Designing a minibinder for a bacterial MerR-type protein

This site poses a problem of mixed chemistry. Its helices expose greasy side chains, which favor burial, among arginines and lysines, which need water or polar partners, and a binder has to accommodate both. The target is a bacterial HTH merR-type domain-containing protein, and the binder is a 67-residue minibinder that meets it with two helices.

Target sequence: MAISGSPKKIAQDIADGYQSLTPPGLKQYSAQDLKTILSVLQLVRREIRQIQIPLEDILLIKAKNVKLSRLNQAEMVLRSYCRKKRILL

Starting binder: SREEIIELLIDLYDNVNTNTTTINTLRTIIATDDDDDDDDDLREYIRFAQQQIDDLEELMKKLVKML

Folding the sequences together gives this model.
Amino acid sequence: MAISGSPKKIAQDIADGYQSLTPPGLKQYSAQDLKTILSVLQLVRREIRQIQIPLEDILLIKAKNVKLSRLNQAEMVLRSYCRKKRILL
Amino acid sequence: SREEIIELLIDLYDNVNTNTTTINTLRTIIATDDDDDDDDDLREYIRFAQQQIDDLEELMKKLVKML
């Protein structure tokens, strides 16, 4: 299925834990859509990395780290899928 | 709380290990890959993952001082 709605929403939902990327799910996307998904993953990751959280706010730091971890995992799944399918990013 | 800091340190350590594993996997792919087309992209991701390890370790040092 082609991307419906805002592409950035996909990356935001991945960071928030509402969605994950899987090889079966990635089959529905065109090569251009996969490039777009990679771009928004990197954009949202950059935005989250820039958030400054005081060291005293331990739970907020934990939430930020979890979001970054989810985005990193999604990017590796996407890159592995594209590599196996010979899709250039 | 102290317990929250300790739990976060454990999570950060796990993330360092995951990034290290990712780096090693990508290096193996580059070393064994017959297709050079995407190697520069993989090397860029390796550099990014190394930067993330550095950030995580710096945060861990700061959190240890809070204990």

Nothing here is measured: all structures and outcomes are computed predictions. Each round makes replacements in the current lead, initially the starting binder, and is judged against it.

Round 1. Is L42->K in the binder deleterious to binding of the target?

Prediction: Yes, severely. Binder L42, in helix 2, only grazes target R83, yet with lysine there the binder cannot be placed reliably. A positive charge beside an arginine may be repulsive, or the leucine may support the binder's own fold.

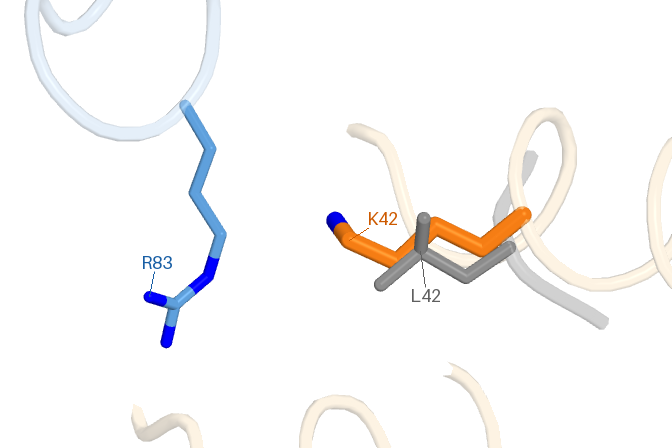
L42->K beside target R83, with the old side chain gray, the new one orange and target residues blue. Dashes in these pictures mark polar contacts in a single prediction; the text goes by what most predictions agree on, which may be fewer bonds.

Round 2. Does F48->Q compromise recognition of the target?

Prediction: No, recognition is about the same. Binder F48, in helix 2, lies against target R45 and R49, whereas glutamine hydrogen-bonds to R45. The polar contact seems to make up for the lost packing, and the current lead stays.

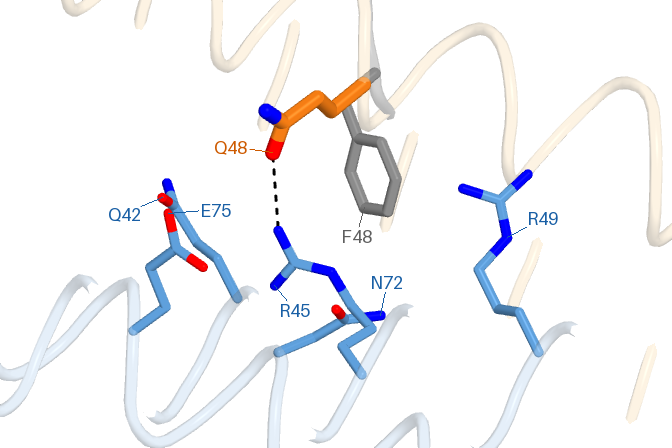
F48->Q with target R45, R49 and their neighbors.

Round 3. Is the variant with L59->I and L63->A expected to bind more tightly than the current lead?

Prediction: No, modelled binding is far weaker. In helix 2, binder L59 lightly touches target L55 and I61, and binder L63 brushes target L55 and I58. The variant has no dependable docked position. Reshaping one leucine and shortening the other may spoil hydrophobic packing, though the two effects cannot be separated.

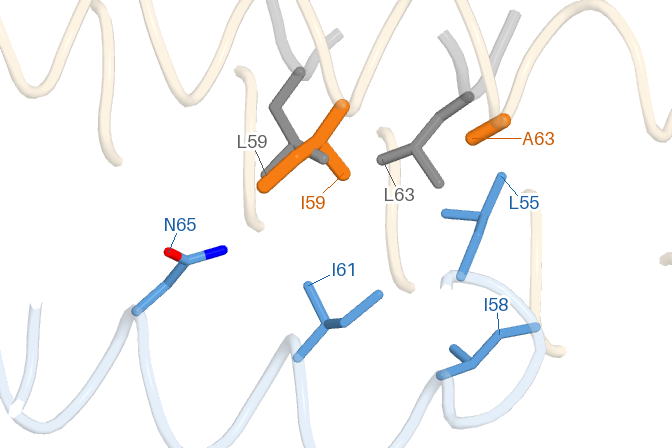
L59->I and L63->A with target L55, I58, I61 and N65.

Round 4. Plainly, do D11->E and D38->N help or harm binding?

Prediction: Neither, really. In helix 1, binder D11 forms a salt bridge with target K62, while the longer glutamate only skims K62, N65 and V66. Binder position 38, in helix 2, stays marginal near target R83. Packing elsewhere is partly gained and partly lost, perhaps balancing the change. Neither replacement is kept.

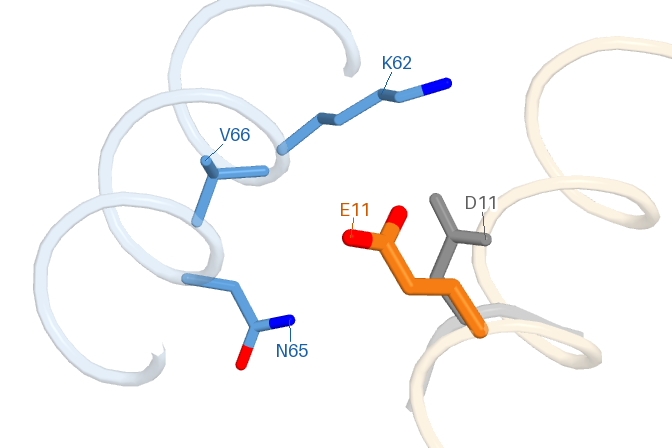
D11->E with target K62, N65 and V66.

Round 5. Are N15->S, I29->R and D37->A deleterious to binding?

Prediction: No, together they are neutral. In helix 1, serine preserves the asparagine's hydrogen bond to target N65. Arginine rests against target R83 as isoleucine does, but brings like charges together. In helix 2, binder A37 just reaches target L88, and binder Q51 gains packing against target R49. Gains and costs may cancel, and the current lead stands.

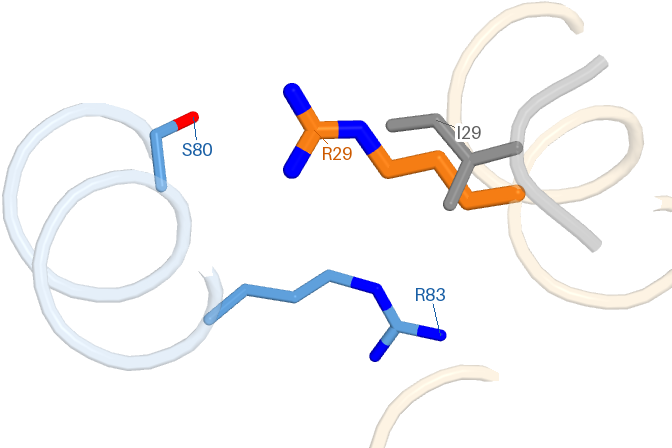
I29->R with target S80 and R83.

Round 6. Does D33->E compromise recognition?

Prediction: No, recognition is essentially unaffected. Either acid in this binder loop forms a salt bridge with target R83, suggesting that charge matters more here than length. The aspartate's additional packing on R83 is lost, as is that of binder E4 on target I58. The current lead keeps D33.

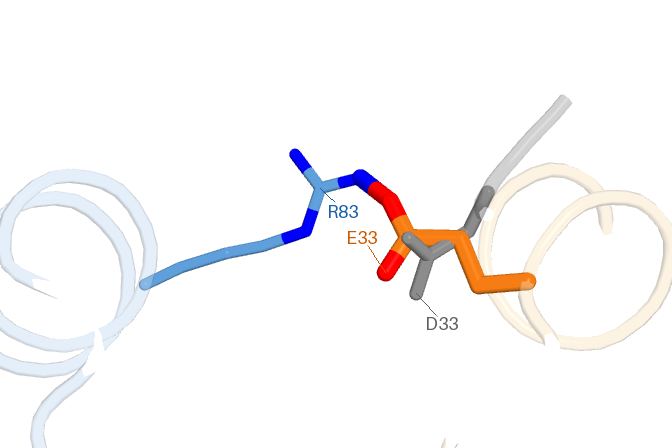
D33->E with target R83.

Round 7. Is tighter binding expected with D35->E, Y45->H and Q51->L?

Prediction: No, computed binding is weaker. Binder Y45, in helix 2, packs against target E75 and M76. Histidine does too, and adds packing and a hydrogen bond to target R79. Binder loop residue E35 gains a salt bridge to target R86, while binder position 51 still only brushes target R49. Apart from binder E4 leaving target I58, the contacts do little to explain the decline.

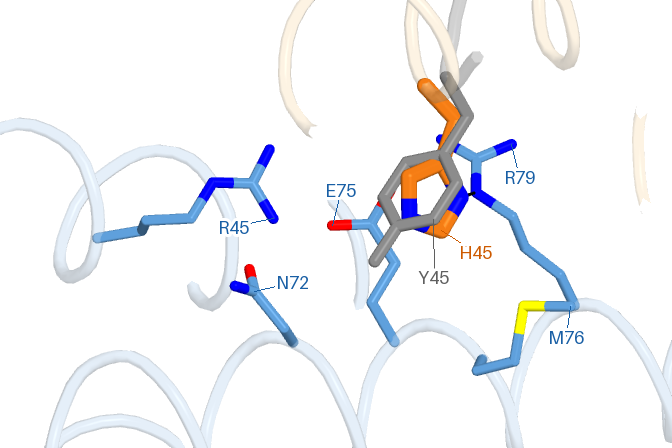
Y45->H with target E75, M76, R79 and their neighbors.

Round 8. Do I29->W, Y45->M and V64->R help or harm binding?

Prediction: They help, and this variant becomes the current lead. Where binder I29 meets only target R83, tryptophan spreads across M76, R79, S80 and R83. Its broad ring plausibly suits methionine and the long arginine side chains. Binder M45 retains the tyrosine's partners and adds target R79, and binder T25 now meets target M76. Binder position 64 has no persistent target contact before or after. Better coverage of this patch is a likely reason, but no single replacement can take the credit.

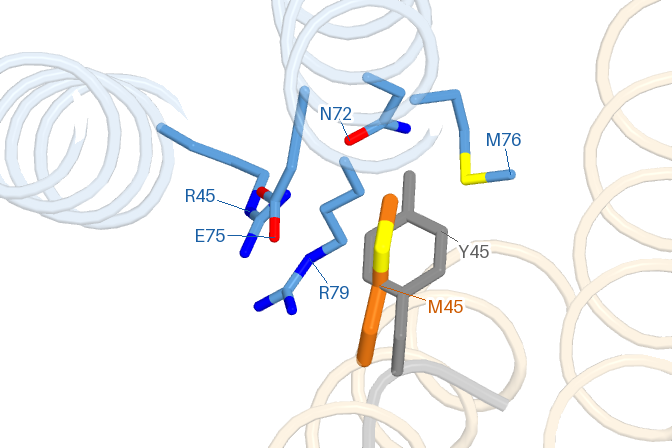
Y45->M with target E75, M76, R79 and their neighbors.

Round 9. Is E44->Y deleterious to binding?

Prediction: Yes, strongly. Binder E44, in helix 2, has no lasting target contact in the current lead, yet the tyrosine variant yields no trustworthy complex. The contacts leave this unexplained, although trading an acid for a bulky ring near target R46 could be unfavorable.

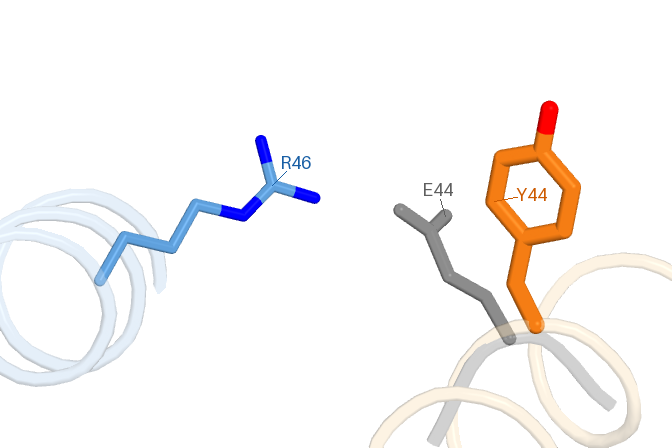
E44->Y near target R46, with the variant overlaid on the earlier design's pose.

Round 10. Do L12->I and D41->P compromise recognition?

Prediction: Yes, recognition is badly compromised. In helix 1, binder L12 sits against target N65, which isoleucine scarcely reaches. Binder position 41 touches target R79 only lightly either way, and binder M45 loses its packing there. Proline lacks a backbone hydrogen-bond donor and may distort helix 2, but the isoleucine could also contribute.

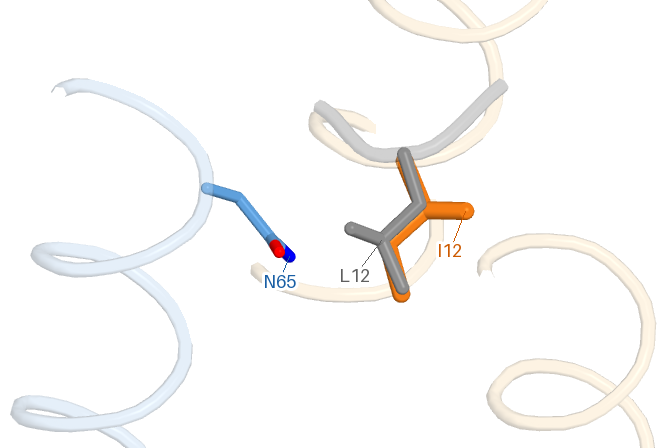
L12->I with target N65.

Round 11. Is the F48->E variant expected to bind more tightly than the current lead?

Prediction: Yes, modelled binding is tighter, and the replacement is carried forward. Phenylalanine leans on target R45, whereas glutamate forms salt bridges with R45 and R46, although binder D55 loses its bridge to target R49. The similarly sized but uncharged glutamine brings no gain on the starting binder, so negative charge is the probable advantage.

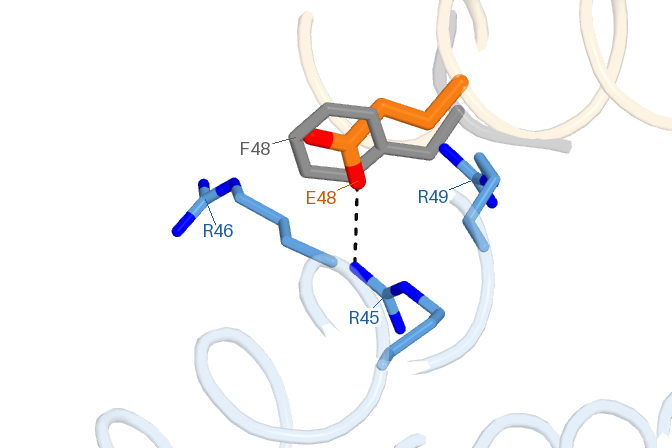
F48->E with target R45, R46 and R49.

Round 12. Put simply, do N15->S and Q51->D help or harm binding?

Prediction: They help, and both join the current lead. Binder S15 keeps the hydrogen bond to target N65 and adds one to S69. Binder D51 lightly touches target R49, where the glutamine has no stable contact. Binder Q52 also regains a hydrogen bond to target N72, and binder D55 its bridge to target R49. A better polar network may be responsible, but serine also appears in the neutral round 5, so its own share is uncertain.

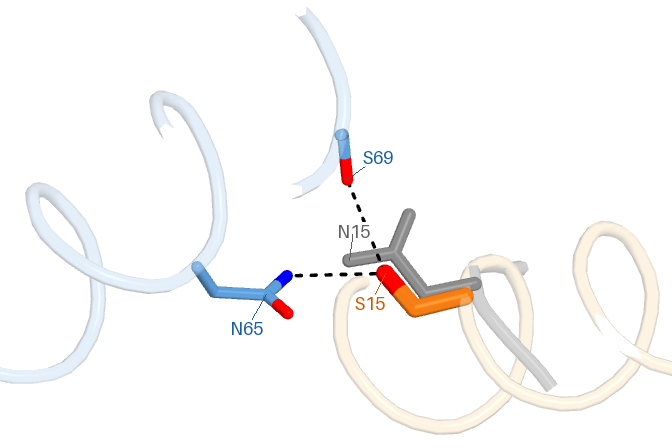
N15->S with target N65 and S69.

Round 13. Are S15->D, W29->I and D51->Q deleterious to binding?

Prediction: Yes, highly deleterious. Binder D15 loses the serine's hydrogen bonds, I29 retains only a glancing touch on target R83, and binder Q51 lets go of target R49. Polar links to target R46, N72 and R83 also vanish elsewhere. The loss fits the earlier gains involving these positions, without showing which matters most.

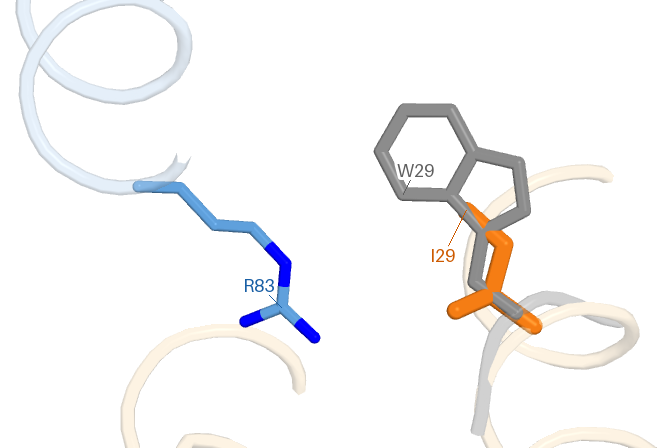
W29->I with target R83, the old binder overlaid on the new pose.

Round 14. Does D41->S compromise recognition?

Prediction: No, recognition is much the same. Binder D41 forms a salt bridge with target R79 in the current lead, and serine substitutes a hydrogen bond. The charge therefore looks dispensable, which points to proline or L12->I as the trouble in round 10. The current lead retains D41.

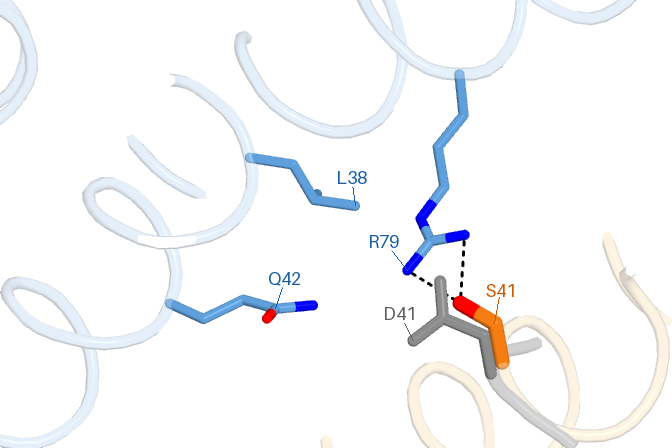
D41->S with target L38, Q42 and R79.

Round 15. Is the variant with E4->K, D11->E and N19->G predicted to bind more tightly?

Prediction: No, computed binding is much weaker. Along helix 1, binder position 4 loses its light contact with target I58 and L59, and binder position 19 its touch on target N72. Binder E11 gives up the bridge to target K62, the pose shifts, and binder E48 loses its bridge to target R46. Since D11->E is tolerated in round 4, helix-loosening glycine or lysine near a positive surface may matter more, though neither is tested alone.

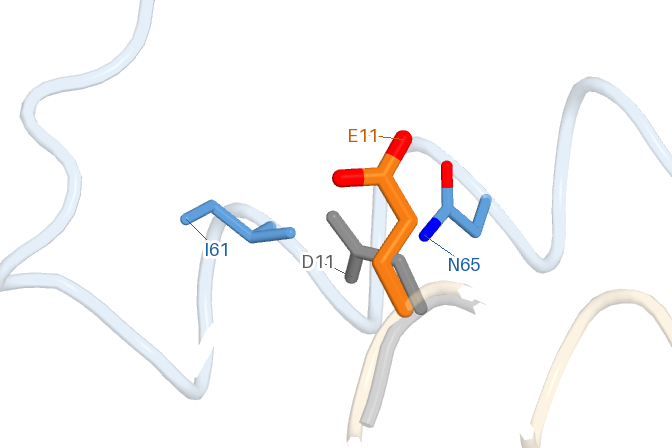
D11->E with target I61 and N65, the old binder overlaid on the new pose.

Round 16. Do E4->M, Q52->D and D55->W help or harm binding?

Prediction: Neither, on balance. Binder M4 settles against target I58 and L59, which glutamate only skims. In helix 2, binder D52 exchanges the hydrogen bond to target N72 for a salt bridge to R49, while binder W55 exchanges the bridge to R49 for packing against target K64. Binder E48 loses its bridge to target R46. The trades appear to cancel, and none is kept.

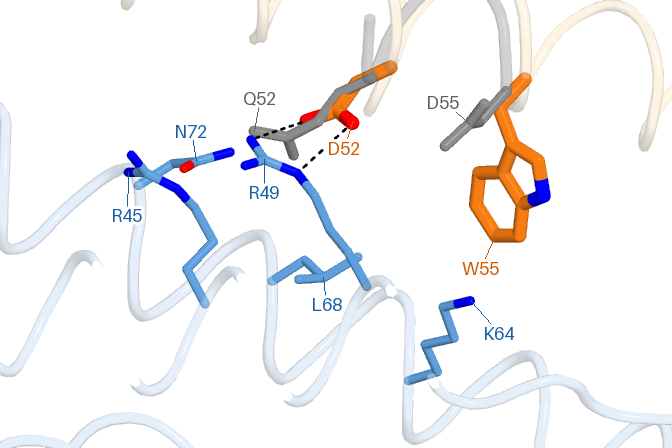
Q52->D and D55->W with target R49, K64, N72 and their neighbors.

The best design overall comes from round 12 and carries N15->S, I29->W, Y45->M, F48->E, Q51->D and V64->R. It is predicted to be far better than the starting binder, with a confidently modelled interface.

Final binder: SREEIIELLIDLYDSVNTNTTTINTLRTWIATDDDDDDDDDLREMIREAQDQIDDLEELMKKLRKML

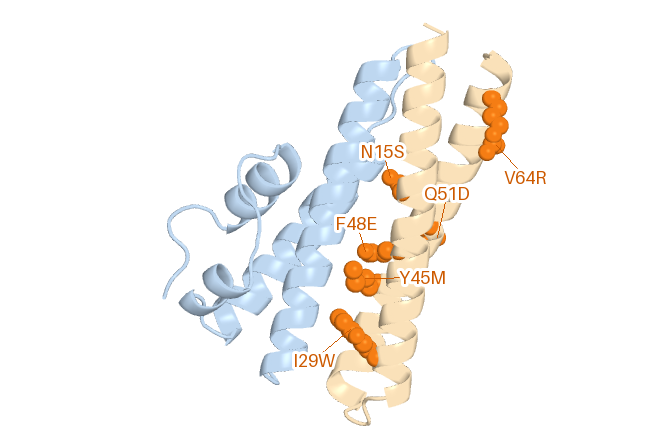
The whole final complex, with the target pale blue, the binder pale orange and side chains that differ from the start as orange spheres.

What, then, does this target want from a binder? The predictions favor acids facing its arginines, most clearly binder E48 against target R45 and R46, accompanied by binder E44 and D55. They favor broad nonpolar cover around target M76 and R79, supplied by binder W29 and M45 with T22, T25 and L26. Between the nonpolar patches, neutral hydrogen bonders at binder positions 15 and 52 suit target N65, S69 and N72. At the other end, binder I5, L8, L59, L63 and M66 cover target L55, I58 and I61, while binder D11 pairs with target K62.

The predictions tolerate either acid at binder position 33 and serine at 41. They disfavor lysine at 42, tyrosine at 44 and the joint change of leucines 59 and 63 to isoleucine and alanine, even though the original residues hardly touch the target when tested. They also disfavor the combinations that put proline or glycine into a helix, or that remove binder S15, W29 and D51 together.